User: Which surface of the bacterial acyl-CoA thioester hydrolase YciA does this nanobody cover?

Target: MSERIPSGELCVRTLAMPGDTNPNGDIFGGWVLSQMDIAGGIYSGKRCSGRTVTVAVDSMTFHRPVLVGDVVCCYCETVKEGNTSLAVKIEAWVIRKHESHRTIVTEGVFTYVAVDENRKPRSINSSEY

Starting nanobody: QVQLVESGGGLVQAGGSLRLSCAASGFISDFSAMHWYRQAPGKEREWVAAITWGGGSTHYADSVKGRFTISRDNAKNTVYLQMNSLKPEDTAVYYCNVRQYRPGRLSDDYWGQGTQVTVSA

Structure prediction before any mutation:
């Protein structure tokens, strides 16, 4: 029995659709990564009061597949703050079709940098404007 | 392996204060976060506060903002939860949790056994 529960703020909740599959009918790992990065962008944008850009993603392993009909839930949690940067741990969980519990698929640390209107780094505590 | 031991719980009147401690044994990486959770009888366990291990950034549930303060002492491998202006609604077993991140692997998840906090009206 898994004792693990999601950690962080739910930022993305998306249904995996047939259009997101590869030719073999499996949900693309790249699509899952895109959902995670969207979640991190929403999260970091809110924390940094403005525009952020993804600058790095740590190595990741997909521990379980995502299936058509799964609800993908991405949870974001800050794990390190720098002056202009934010390291965000993003957990991707699924609710399987016909199930009520969540199962973790993958997790990774995505690093975002707060930027101004000229794409220059700014303090994470400043406003874009 | 990380082991967590909570202490500092007890009985206190509404409006009072308590300070919880969570002593950790073992290595905790800089990309870990330490959390306090609580669970009242008949309710689901709920998140209360978090502190990042590497940078010391703090985060709080809306229900405790302004009343609770999470802090840490890295020399003692200990996290604290200072609870002020306590309300009967804060009555729960409080659990310490650390989620230890490792690149390319699922984080390791460690829990303490909990400490009871009871706030009388």
């Amino acid at each position: 029995m898994s004792e693990r529960i999601p950690s962080g703020e739910l930022c993305v909740r998306t249904l995996a659709m047939p259009g997101d599959t590869n030719p073999n009918g499996d949900i693309f790992g790249g699509w899952v990564l895109s959902q995670m990065d969207i979640a991190g962008g929403i999260y970091s944008g809110k924390r940094c009061s403005g525009r952020t850009v993804t600058v790095a993603v740590d190595s990741m392993t997909f521990h379980r597949p995502v299936l058509v009909g799964d609800v993908v839930c991405c949870y974001c949690e800050t794990v390190k703050e720098g002056n202009t940067s934010l390291a965000v741990k993003i957990e991707a969980w699924v609710i399987r079709k016909h199930e009520s519990h969540r199962t973790i698929v993958t997790e990774g640390v995505f690093t975002y940098v707060a930027v101004d209107e000229n794409r220059k780094p700014r303090s994470i505590n400043s406003s874009e404007y | 392996q990380v082991q967590l031991v909570e202490s500092g719980g007890g009985l206190v009147q509404a409006g009072g204060s308590l300070r919880l401690s969570c002593a950790a044994s073992g290595f905790i990486s800089d990309f870990s976060a330490m959390h306090w959770y609580r669970q009242a009888p008949g309710k689901e366990r709920e998140w209360v506060a978090a502190i990042t291990w590497g940078g010391g950034s703090t985060h709080y549930a809306d229900s405790v903002k302004g009343r609770f303060t999470i802090s840490r002492d890295n020399a003692k491998n200990t996290v604290y939860l200072q609870m002020n202006s306590l309300k009967p609604e804060d009555t729960a077993v409080y659990y310490c949790n650390v989620r230890q991140y490792r690149p390319g692997r699922l984080s390791d998840d460690y829990w303490g056994q909990g400490t009871q906090v009871t706030v009388s009206a």

Reply: It covers a patch of beta strands and nearby loops, including the target's N-terminal segment. All structures and binding verdicts here are computed, and none has been checked by experiment. Numbering runs sequentially along each chain, without an antibody scheme. Each mutant is compared with the reference, the best design so far.

User: What do G104Y and R105K do in CDR3?

Reply: Predicted affinity falls. The binder's Gly104 makes backbone hydrogen bonds to target Ser59 and Thr61, while Arg105 only grazes the target. The mutant has no reliable pose. Tyrosine may crowd that close backbone approach, though the swaps are not separated.

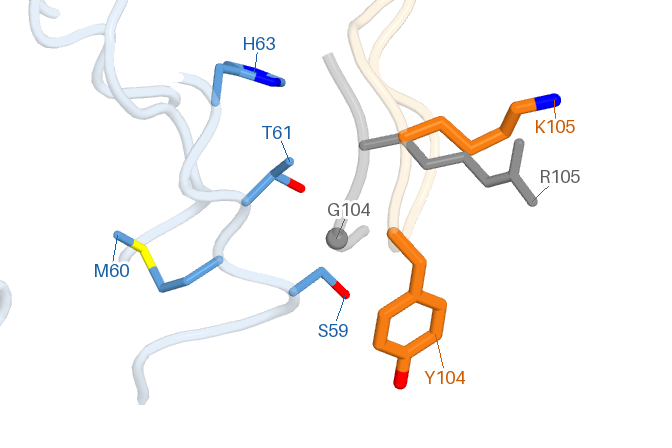
G104Y and R105K near target Ser59, Thr61 and His63, with old side chains gray, new ones orange and target residues blue. Dashes in these pictures mark polar contacts in a single prediction; only those that persist from model to model count as bonds in the text.

User: And F31L with H35D, in CDR1?

Reply: The pair is computed to be unfavorable. Phe31 rests against target Lys80, and His35 hydrogen-bonds to target Glu77. The new contacts are uncertain, but aspartate could repel that glutamate.

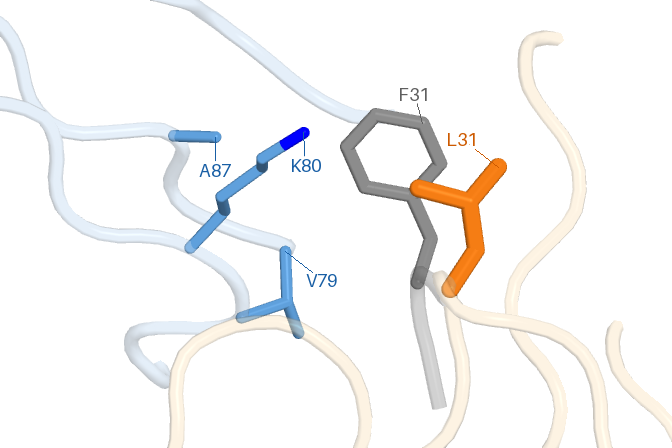
F31L overlaid on the reference pose near target Val79, Lys80 and Ala87.

User: What about L106Y?

Reply: It lowers predicted affinity. In CDR3, Leu106 nestles against target His63, Ile104 and Glu107. Tyrosine yields no dependable pose, perhaps because its rigid ring fits that space poorly.

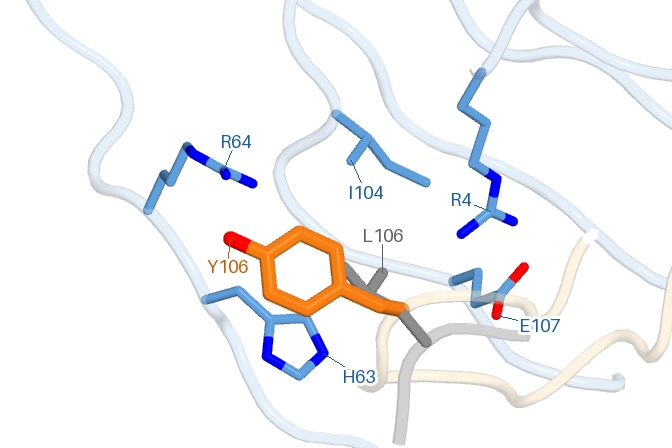
L106Y overlaid near target His63, Ile104 and Glu107.

User: How do H59T and Y101L fare?

Reply: Predicted affinity drops. His59 in CDR2 has little contact, but Tyr101 in CDR3 lies against target Gly108 and Val109 and hydrogen-bonds to the latter's backbone. Leucine lacks the hydroxyl and ring, a plausible cost, although the arrangement is unresolved and either swap could be responsible.

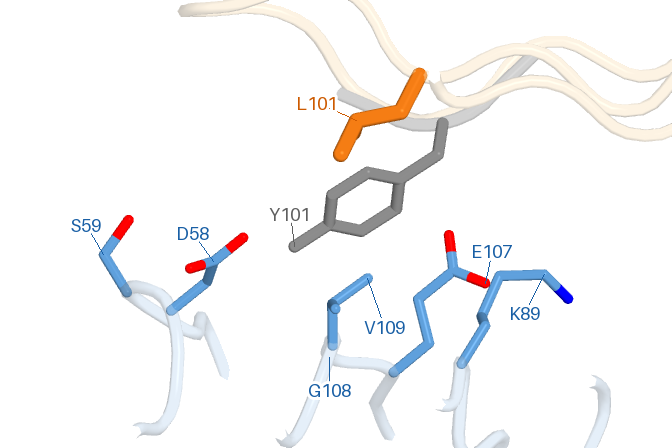
Y101L overlaid near target Gly108 and Val109.

User: T52S with L106E?

Reply: Together they are computed to be unfavorable, and their placement is unclear. Thr52 in CDR2 contacts target Thr78 and Val79, and serine removes its methyl group. Glutamate replaces a hydrophobic leucine with negative charge near target Glu107. Either might hurt.

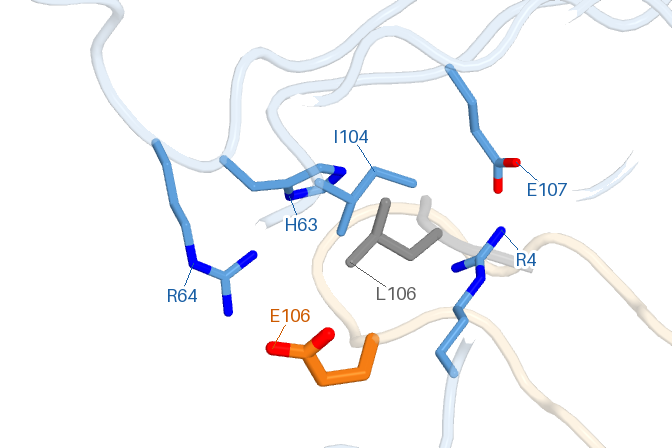
L106E overlaid near target His63, Ile104 and Glu107.

User: What happens with S107Y?

Reply: Predicted affinity declines. The binder's Ser107, in CDR3, hydrogen-bonds to target Glu107 through both backbone and side chain. Tyrosine cannot be placed with confidence, and its hydroxyl probably reaches too far to preserve that pairing.

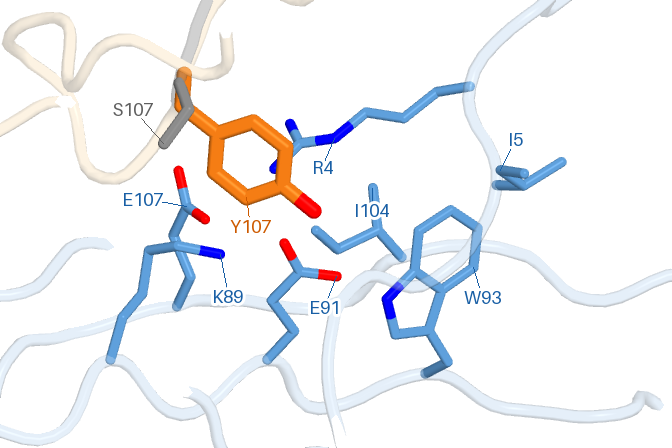
S107Y overlaid near target Lys89, Glu91 and Glu107.

User: And P103S?

Reply: This swap is computed to be unfavorable. Pro103 only brushes target Asp58 and Ser59, so contacts do not explain it. Proline may hold CDR3 in shape, which would fit the mutant's uncertain pose.

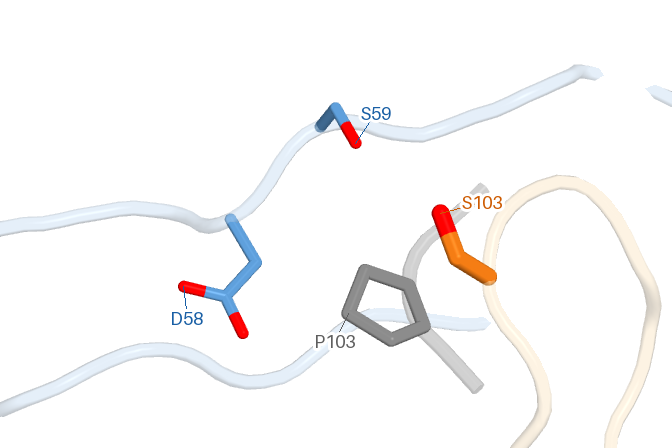
P103S overlaid near target Asp58 and Ser59.

User: What does H59D do?

Reply: Predicted affinity falls, with no trustworthy pose. The binder's His59 sits at the fringe, by target Tyr43 and Thr78, and those faint contacts offer no clear reason.

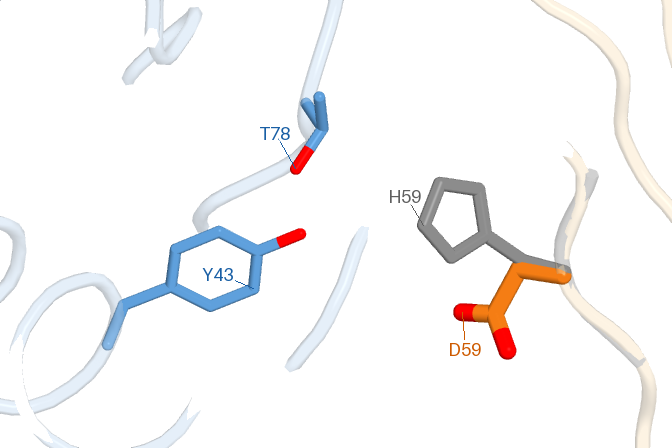
H59D overlaid near target Tyr43 and Thr78.

User: How about G104Q?

Reply: Glutamine is computed to be unfavorable, and the model settles on no pose. With this swap isolated, the likely lesson is that glycine's small size or flexibility permits the backbone bonds to target Ser59 and Thr61.

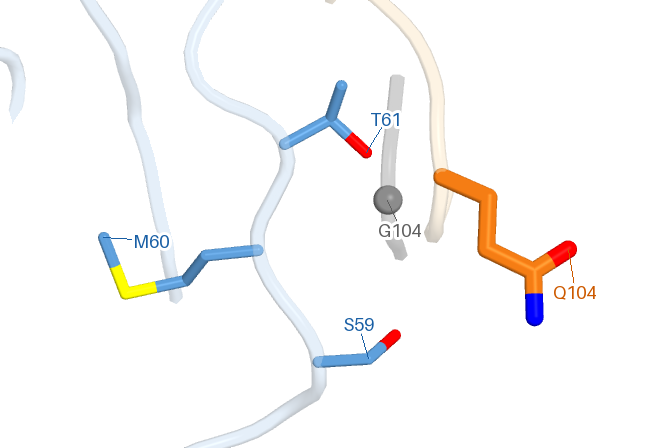
G104Q beside target Ser59, Met60 and Thr61.

User: L106R?

Reply: Predicted affinity goes down. Arginine might seem to suit target Glu107, yet no convincing arrangement emerges. Alongside the tyrosine and glutamate results, this suggests the spot by target His63 and Ile104 prefers a compact hydrophobic group.

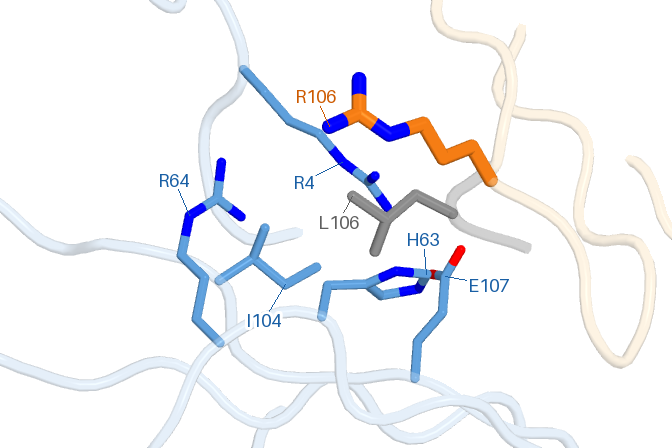
L106R overlaid near target His63, Ile104 and Glu107.

User: What about G104Y with R105Y?

Reply: The combination is computed to be unfavorable and leaves the pose in doubt. Arg105 merely skims target His63 and Glu107. Every mutant replacing Gly104 has lost ground, so that swap is the likelier cause.

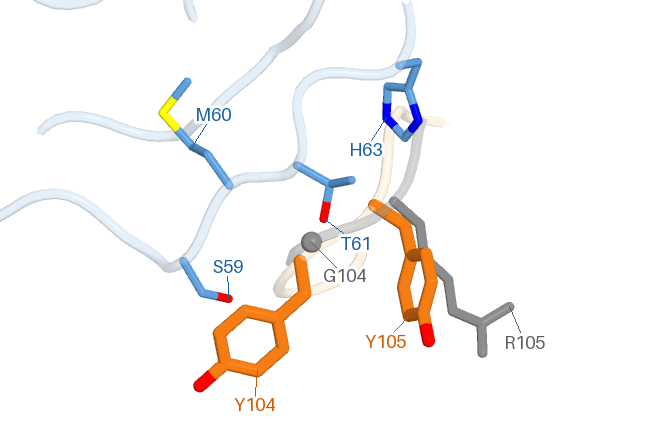
G104Y and R105Y overlaid near target Ser59, Thr61 and His63.

User: And R99K?

Reply: Predicted affinity falls. Arg99 in CDR3 forms a salt bridge with target Glu91, hydrogen-bonds to the Ile5 backbone and touches Arg4 and Ser7, despite like charges nearby on Arg4 and Lys89. Lysine keeps the charge but gives no firm pose, suggesting that arginine's reach and multiple hydrogen-bond donors matter.

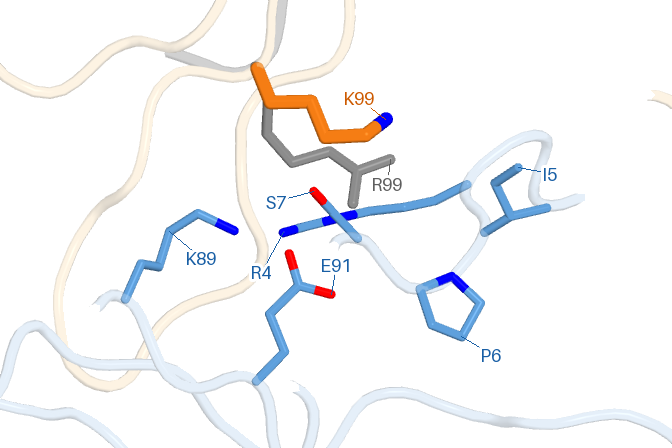
R99K overlaid near target Arg4, Ile5, Ser7 and Glu91.

User: What does H35K do?

Reply: Predicted affinity rises sharply, and this mutant becomes the reference. Where His35 hydrogen-bonded to target Glu77, Lys35 lies against it, forms a salt bridge and also hydrogen-bonds to target Ser7. A longer, positively charged side chain appears to suit this acidic spot. Elsewhere, the binder's Leu106 trades contact with target Glu107 for Arg4, and its Ser107 gains a hydrogen bond to Arg4.

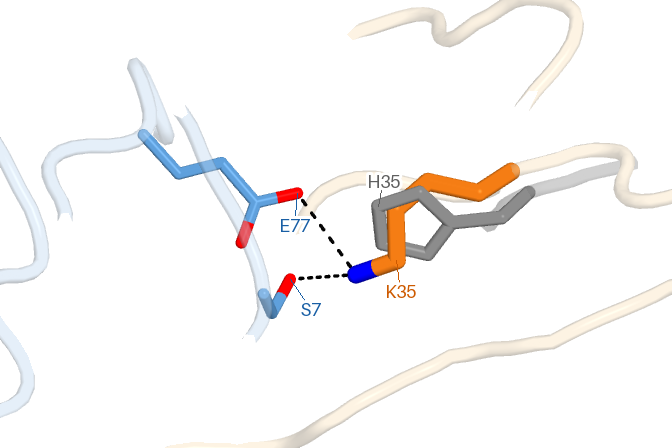
H35K beside target Ser7 and Glu77.

User: How do T52V and R99F fare?

Reply: Predicted affinity falls steeply, and no credible pose remains. Valine keeps threonine's shape near target Thr78 and Val79 but drops its hydroxyl. Phenylalanine cannot make Arg99's bonds to target Glu91 and Ile5. That looks the greater loss, though the pair cannot establish it.

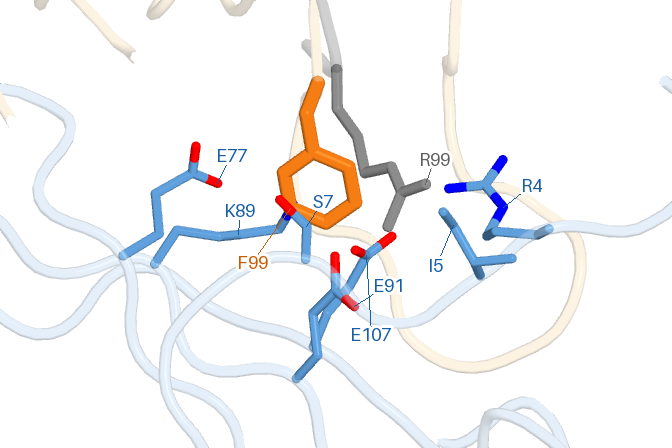
R99F overlaid near target Arg4, Ile5 and Glu91.

User: D109W?

Reply: It is computed to be strongly unfavorable. Asp109 in CDR3 has only glancing contact with target Arg4, too little to explain this. Tryptophan's position is undetermined, but it may crowd the target's N-terminal segment or remove a helpful negative charge.

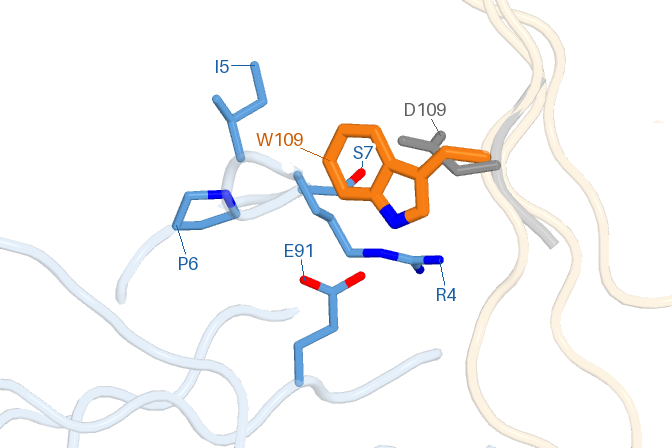
D109W overlaid near target Arg4, Ile5 and Pro6.

User: What about F31M with S57N?

Reply: The pair is computed to be favorable and joins H35K in the reference. Met31 keeps the contacts Phe31 had with target Lys80 and Ala87. In CDR2, Ser57 only touches target Glu81 in the preceding reference, whereas Asn57 also hydrogen-bonds to it, perhaps through the amide's longer reach.

The binder's Tyr101 leaves target Asp58, settles against Ser59 and gains hydrogen bonds to Ser59 and Thr61, while its Ser107 loses a hydrogen bond to target Arg4. Neither swap can be credited alone.

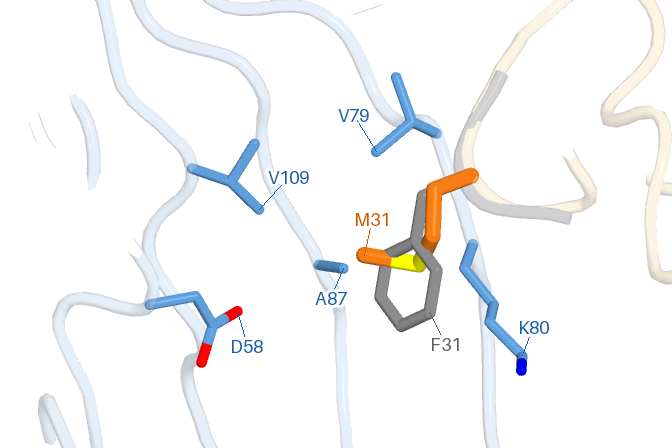
F31M beside target Val79, Lys80 and Ala87.

User: And D30N with M31V?

Reply: Predicted affinity falls a long way, leaving the binding mode unclear. Asp30 in CDR1 hardly meets target Val79 and Lys80, though asparagine removes a charge that could complement the lysine. Valine may be too short to match Met31's contact with target Lys80 and Ala87. Their separate effects are unknown.

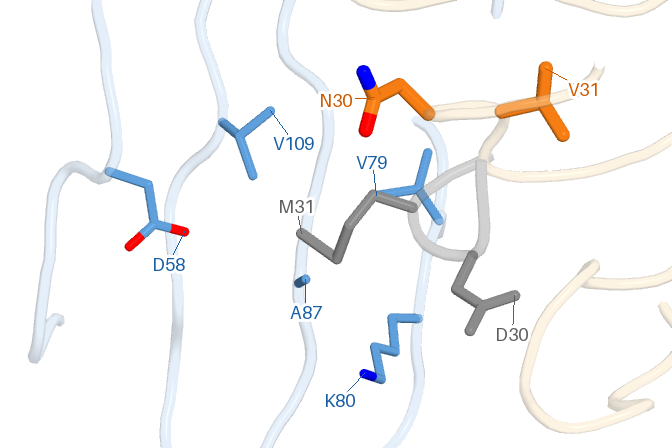
D30N and M31V overlaid near target Val79, Lys80 and Ala87.

User: Which design comes out best overall?

Reply: The one carrying F31M, H35K and S57N. Its predicted affinity is far above the start's, and its interface is modelled with confidence.

Final nanobody: QVQLVESGGGLVQAGGSLRLSCAASGFISDMSAMKWYRQAPGKEREWVAAITWGGGNTHYADSVKGRFTISRDNAKNTVYLQMNSLKPEDTAVYYCNVRQYRPGRLSDDYWGQGTQVTVSA

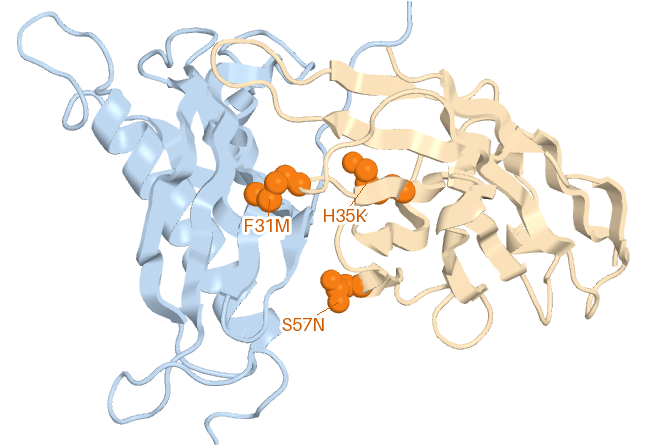
The final complex, with the target pale blue, the binder pale orange and side chains differing from the start shown as orange spheres.

User: So what does this target want from a binder?

Reply: The predictions favor well-placed partners for its glutamates: binder Lys35 for Glu77, Arg99 for Glu91, a small hydroxyl at 107 for Glu107 and a hydrogen-bond donor such as Asn57 for Glu81. Asn57 is favored together with Met31, which covers target Lys80 and Ala87.

They also favor keeping CDR3's close fit, with Gly104 against target Thr61, Leu106 against His63 and Ile104, and Tyr101 combining ring contact with hydrogen bonds across the strands. In the modelled complex, binder Thr52 covers target Thr78 and Val79, while framework Tyr37 and Trp111 meet target Ile5.

The predictions argue against bulk at binder positions 104, 107 and 109, an aromatic or charged replacement for Leu106, and even lysine at 99. Light contact does not make a position free to change, since replacing the binder's His59, Pro103 or Asp109 lowers predicted affinity too.